Biochemist: The target is a bacterial acyl carrier protein. Where does the nanobody sit on it?

Structural biologist: On a mostly helical surface, where hydrophobic side chains lie among charged ones. All structures and outcomes here are computed predictions, unverified by measurement.

Biochemist: The target sequence is MIRKEVLNNINDIFNDIFNDESIVITEASSAKDIDEWDSLNNIQIVVAVEKKFKIRFKASEISGWNNVGEMCDSIETLLQQK

The starting binder, numbered sequentially rather than by an antibody scheme, is QVQLVESGGGSVQAGGSLRLSCAASGSTSSIYIMGWFRQAPGKEREGVAALYTEDSAAYYANSVKGRFTVSLDNAKNTVYLQMNSLKPEDTALYYCAALVPGEGEYRPNNWMNYWGQGTQVTVSA

Modelled complex:
Amino acid sequence: MIRKEVLNNINDIFNDIFNDESIVITEASSAKDIDEWDSLNNIQIVVAVEKKFKIRFKASEISGWNNVGEMCDSIETLLQQK
Amino acid sequence: QVQLVESGGGSVQAGGSLRLSCAASGSTSSIYIMGWFRQAPGKEREGVAALYTEDSAAYYANSVKGRFTVSLDNAKNTVYLQMNSLKPEDTALYYCAALVPGEGEYRPNNWMNYWGQGTQVTVSA
């Protein structure tokens, strides 16, 4: 799965969770960009990503991401290990 | 399978406190996340608080942050929700929920596998 497809799937997850098709996710996107993005729905997003890609993140990975691009890096790494 | 039973709901005046409990039974060692959700009349179910069972790291909706605390007693397989500084807007049916990894299909608005029956919290002005 290529990087663009990973990002598109993440964008779909955000659109569904926030019920807002106007949200556009880029590699630089972070909680600063979306007022409704709180610590709880961040975990909801993480769970949705884990289910979508059939992966499981370590807590240290989740806490270390500064933006969606770093999440994509973790996803691609875990998909290569499958 | 996992069963969840909530307790501790009731009626309280604004500014008051309540503590909810959720006892888990069955295959509890496989639970990854436990949390609390709520549904007010005429509204969609929303997340309130959740924690990872491994390290008790806790996460909150902005609407309750600083007022509510979620905690876990591993020995009893029980998660708690301490609700302080309650507001009329907190009136809802409160559900306990649990996530078991690798179960279920991708569903963005239904991310938990197991749900309790709910306990009513009513906060009067």

The first step combines I33S, Y59M and L99F. Binder Ile33 grazes target Ile43 and Val47, Tyr59 rests on target Ser39 and Ile43, and Leu99 on target Val47. What would you expect?

Structural biologist: Probably much weaker binding, with no reliable placement of the binder. All three substitutions face one helix and may spoil the fit together.

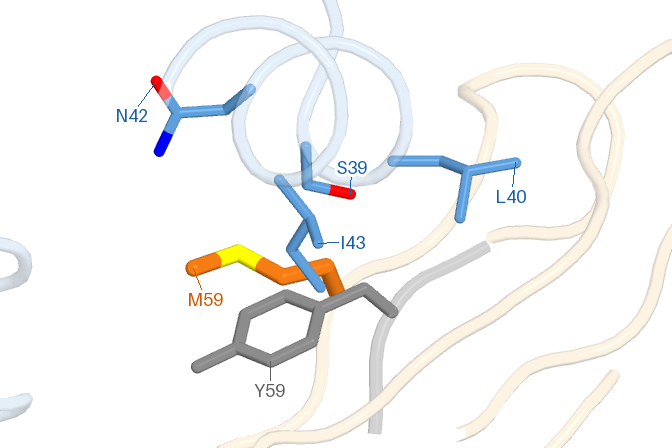
Binder Y59M near target Ser39, Leu40 and Ile43, with the old side chain gray, the new orange and the target blue. In every panel, a dashed line is a polar contact in that particular model; the text goes by what most predictions agree on, which may be fewer bonds.

Biochemist: Binder Tyr52 leans on target Ile43. Evaluate Y52M.

Structural biologist: Predicted affinity increases, so this becomes the parent sequence. Met52 reaches target Ile62, binder Tyr59 gains target Leu40, and binder Gly104 makes a backbone hydrogen bond to target Lys51. A flexible side chain may let the surfaces settle together.

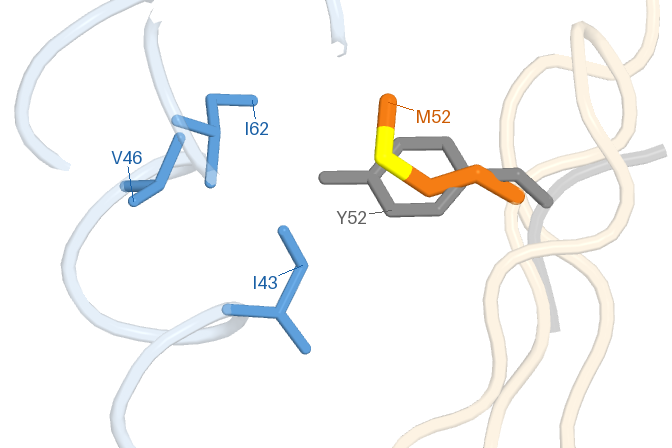
Binder Y52M with target Ile43, Val46 and Ile62.

Biochemist: Are I33L, S56G and P108S likely to strengthen binding? Ile33 makes only glancing contact and Ser56 nothing steady, while Pro108 touches target Asp16 and bonds through its backbone to target Gln44.

Structural biologist: Yes, likely, and all three carry forward. Leu33 packs against target Ile43. Ser108 keeps the backbone bond, hydrogen-bonds to target Asp16 and touches target Ile17, while binder Tyr106 gains a bond to target Gln44. Better packing and a new hydroxyl could both help, but their shares are unknown.

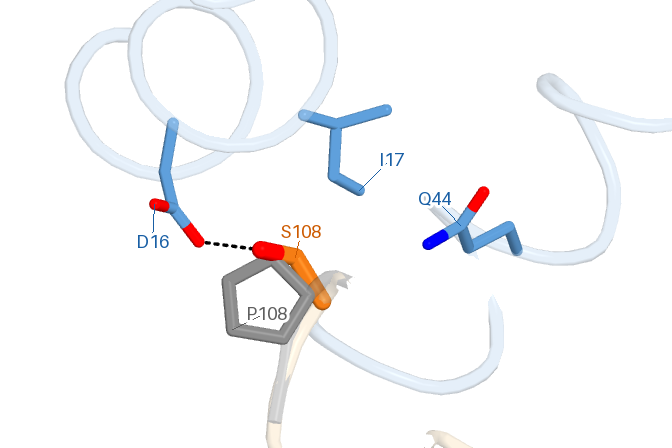
Binder P108S with target Asp16, Ile17 and Gln44.

Biochemist: Binder Tyr59 now covers target Ser39, Leu40 and Ile43. Should I expect Y59W to change binding?

Structural biologist: Yes, for the worse, and by a large predicted margin. Trp59 loses target Leu40, and binder Asn62 loses a hydrogen bond to the backbone of target Asp35. This spot may be closely matched to tyrosine's shape.

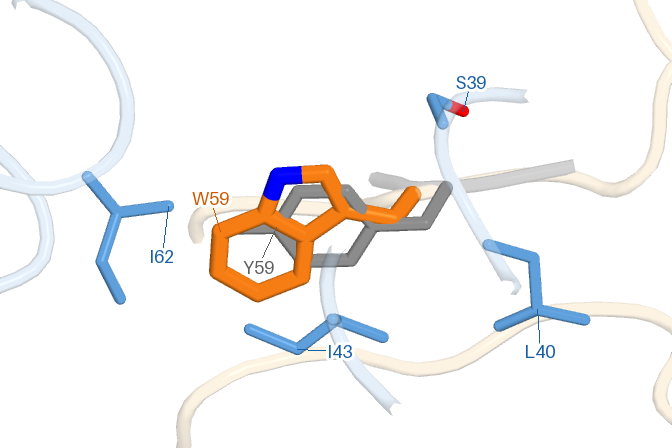
Binder Y59W with target Ser39, Leu40, Ile43 and Ile62.

Biochemist: Binder Tyr106 bonds to target Gln44 and lies across Val47, Ala48 and Lys51. Does Y106H bind more tightly than the parent sequence?

Structural biologist: No, modelled binding is essentially unchanged, so tyrosine stays. His106 trades those contacts for a backbone bond to target Lys51, and Gly104 loses its own. Extra packing by binder Trp111 on target Leu40 and Ile43 may compensate.

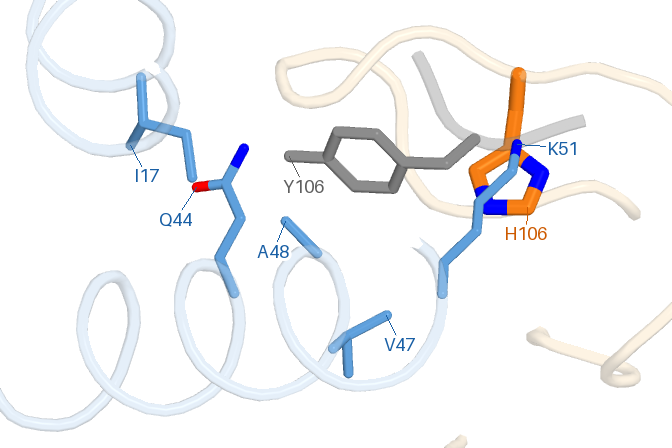
Binder Y106H with target Gln44, Val47, Ala48 and Lys51.

Biochemist: If we swap in Y59L, Y106M and S108L, replacing both those tyrosines and the serine bonded to target Asp16, does the binder hold differently?

Structural biologist: Yes, it is predicted to hold far less well. All three still pack, but their predecessors' hydrogen bonds to target Asp16 and Gln44 vanish, and binder Tyr32 leaves target Glu50 and Arg56. Hydrophobic contact apparently cannot replace that polar pairing.

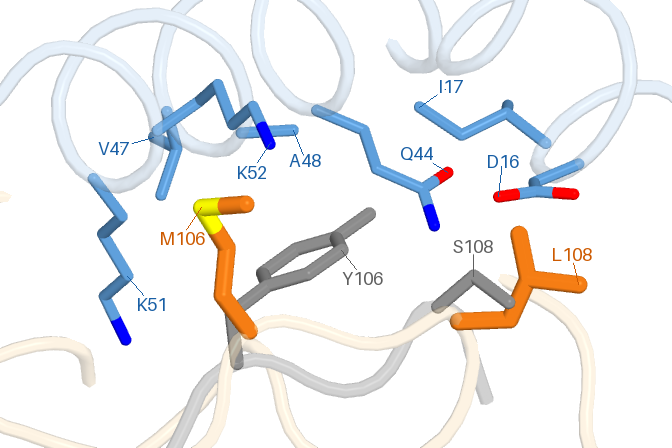
Binder Y106M and S108L with target Asp16, Ile17, Gln44, Ala48 and Lys51.

Biochemist: What would you expect of E54W, Y59M and G104E? Glu54 brushes target Lys58 and Ala59, Tyr59 covers its usual patch, and Gly104 bonds to target Lys51.

Structural biologist: Probably a large weakening. Trp54 finds no steady partner, while Met59 and Glu104 keep the old contacts. Binder Tyr32 loses target Glu50, which may contribute, but no single cause stands out.

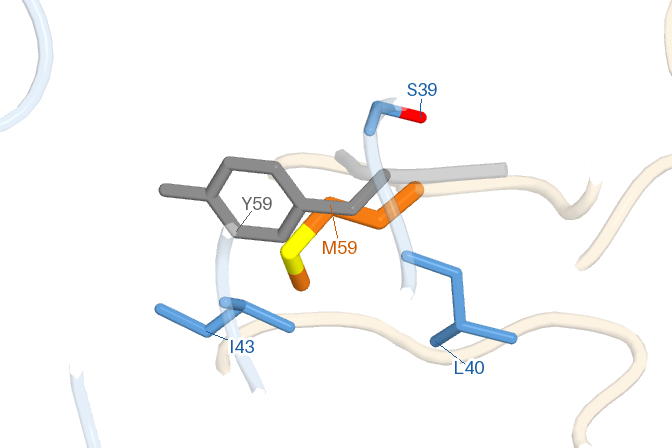
Binder Y59M with target Ser39, Leu40 and Ile43.

Biochemist: Evaluate S29Y, A58T and M112F, at positions with no lasting target contact.

Structural biologist: Computed affinity increases, and the trio joins the parent sequence. The new residues make no steady contact either, yet binder Glu54 and Asp55 settle against target Ala59, and binder Trp111 against target Leu40. The effect is presumably indirect, perhaps through loop shape.

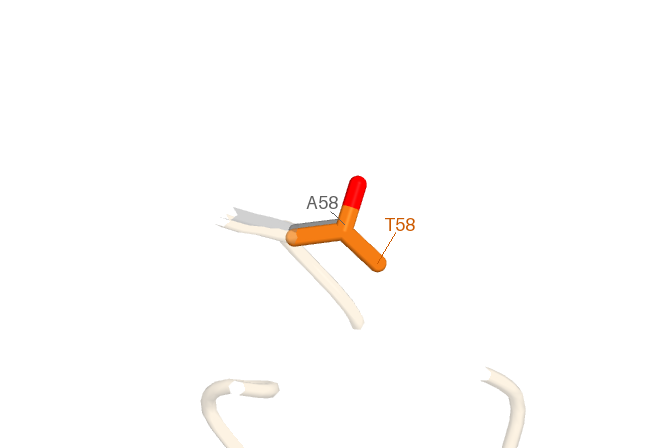
Binder A58T, with no target residue close enough to draw.

Biochemist: Are Y32Q, L33T and A50L likely to strengthen binding? Tyr32 bonds to target Glu50 and packs against Arg56, Leu33 meets target Ile43, and Ala50 skims target Leu40.

Structural biologist: No, they probably weaken it greatly, and no dependable complex emerges. Lost ring packing, a polar residue against a hydrophobic one, and crowding at position 50 are all plausible causes.

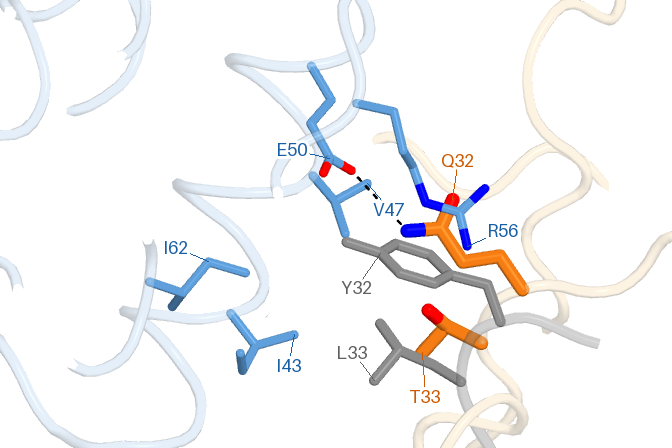
Binder Y32Q and L33T with target Ile43, Val47, Glu50 and Arg56.

Biochemist: Should I expect Y59K, replacing the ring over target Ser39, Leu40 and Ile43, to leave binding intact?

Structural biologist: No, expect it to be far worse, with the binder's position uncertain. Lysine removes the ring and would bring a charge to a largely hydrophobic patch, where burial is costly.

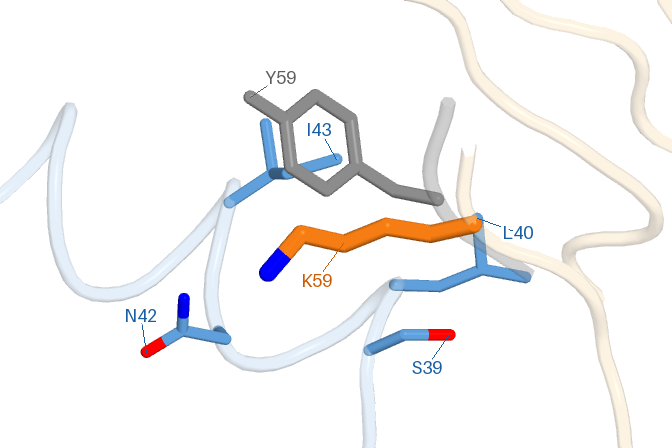
Binder Y59K with target Ser39, Leu40, Asn42 and Ile43.

Biochemist: Binder Leu33, Leu99 and Pro101 contact target Ile43, Val47 and Arg56, respectively. Does a variant with L33T, L99F and P101M bind more tightly?

Structural biologist: No, predicted binding is far weaker, without a convincing arrangement. Reshaping two hydrophobic contacts while removing a loop-stiffening proline may be too disruptive.

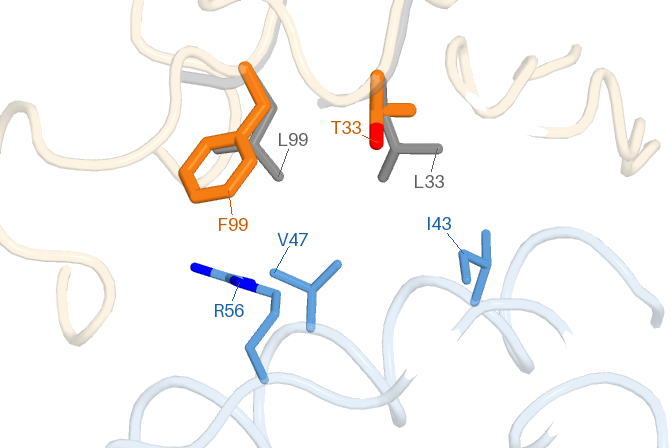
Binder L99F and L33T, overlaid on the parent complex, with target Ile43, Val47 and Arg56.

Biochemist: If we swap in Y32D, L33V and D55K, is the hold different? The old residues meet target Glu50 and Arg56, Ile43, and Ala59, in that order.

Structural biologist: Yes, the predicted hold largely goes, and no clear placement remains. Asp32 could repel target Glu50, and Lys55 could repel target Lys58, though neither is tested alone.

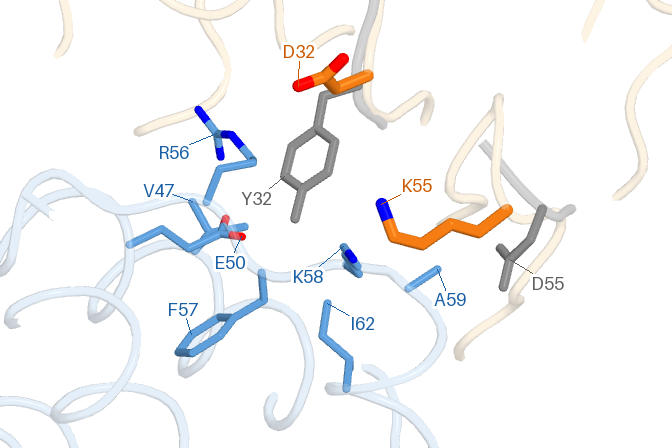
Binder D55K and Y32D, overlaid on the parent complex, with target Glu50, Arg56, Lys58 and Ala59.

Biochemist: What would you expect from D55N, Y59F and L99F? Asp55 rests on target Ala59, Tyr59 on target Ser39, Leu40 and Ile43, and Leu99 on target Val47.

Structural biologist: Probably weaker binding. Both phenylalanines keep those partners, but Asn55 only grazes its own, and binder Tyr32 loses target Glu50 and Arg56. Extra bulk at position 99 might displace it, though the missing hydroxyl or charge could also matter.

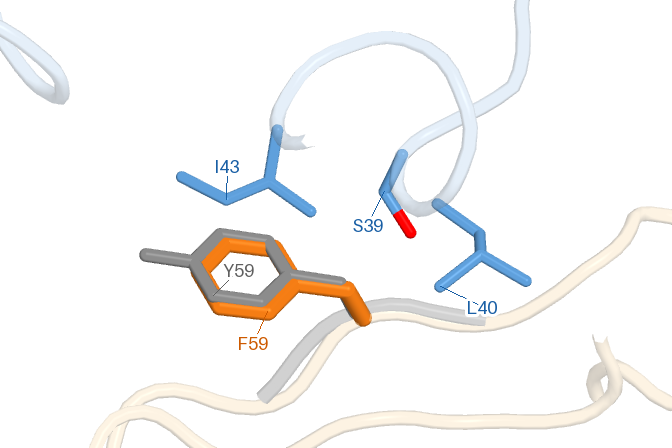
Binder Y59F with target Ser39, Leu40 and Ile43.

Biochemist: Binder Glu105 has no stable target contact. Evaluate E105T.

Structural biologist: There is no discernible effect on predicted affinity, so glutamate stays. Thr105 finds no partner either, suggesting this side chain contributes little.

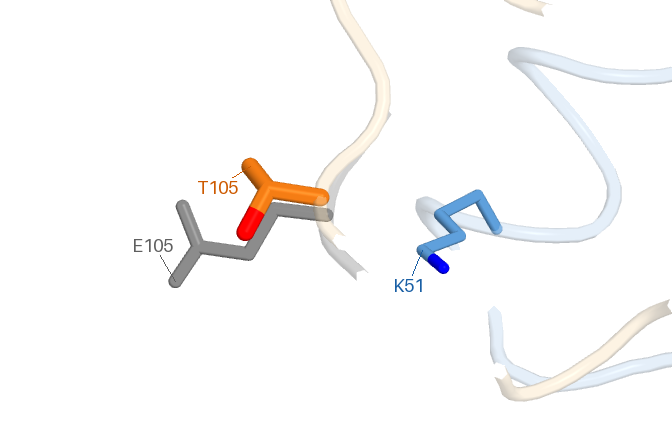
Binder E105T near target Lys51.

Biochemist: Are A50V, M52F and E103L likely to strengthen binding? Met52 now rests on target Ala59, while Ala50 and Glu103 brush target Leu40 and Lys51, respectively.

Structural biologist: No, they probably weaken it sharply. Val50 and Phe52 reach target Ile43, Phe52 also meets target Ile62, and Leu103 has no steady contact. However, binder Glu54 and Asp55 leave target Ala59, and binder Tyr59 leaves target Leu40. The added bulk may wedge the surfaces apart.

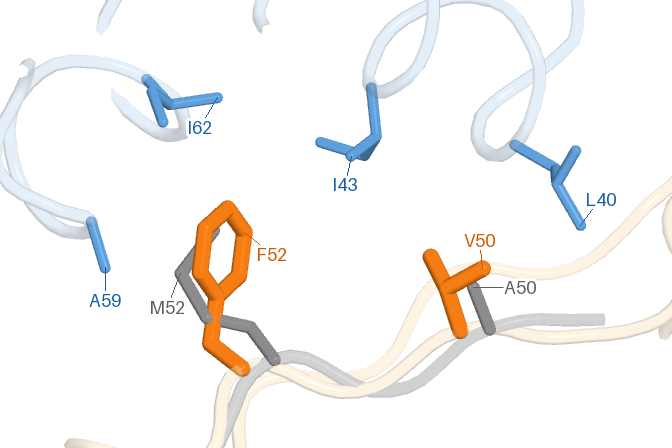
Binder M52F and A50V with target Leu40, Ile43, Ala59 and Ile62.

Biochemist: Should I expect A50L, G104L and Y106R to change binding? Ala50 skims target Leu40, Gly104 bonds to target Lys51, and Tyr106 spans target Gln44, Val47, Ala48 and Lys51.

Structural biologist: Yes, expect it to be much worse, with no trustworthy complex. Leucines may crowd both small positions, and Arg106 would put positive charge beside target Lys51.

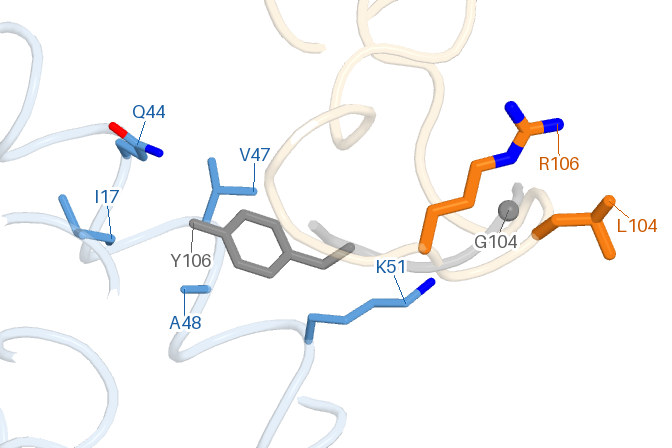
Binder Y106R and G104L, overlaid on the parent complex, with target Gln44, Val47, Ala48 and Lys51.

Biochemist: Which design comes out best?

Structural biologist: The one carrying S29Y, I33L, Y52M, S56G, A58T, P108S and M112F. It has a confidently modelled interface and is predicted to bind far better than the start.

Its sequence is QVQLVESGGGSVQAGGSLRLSCAASGSTYSIYLMGWFRQAPGKEREGVAALMTEDGATYYANSVKGRFTVSLDNAKNTVYLQMNSLKPEDTALYYCAALVPGEGEYRSNNWFNYWGQGTQVTVSA

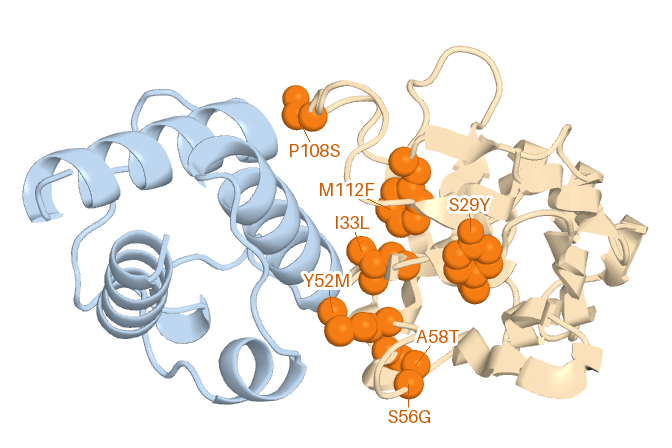
The final complex, target pale blue and binder pale orange, with side chains that differ from the start as orange spheres.

Biochemist: So what does this target want?

Structural biologist: The predictions favor close-fitting hydrophobic cover for target Leu40, Ile43 and Val47, supplied by binder Leu33, Tyr59, Leu99 and Trp111, with flexible Met52 nearby. Around that, they favor hydrogen-bonding partners: binder Tyr32 for target Glu50, Ser108 for target Asp16, and framework Tyr60 and Asn62 for the target's stretch from Asp35 to Leu40. Position 106 accepts tyrosine or histidine.

They most clearly disfavor tryptophan or lysine at binder position 59, where no variant matches those keeping tyrosine. On less certain evidence from combined substitutions, they also disfavor enlarging binder Ala50, Leu99 or Gly104, shortening Leu33, or removing the ring of Tyr32.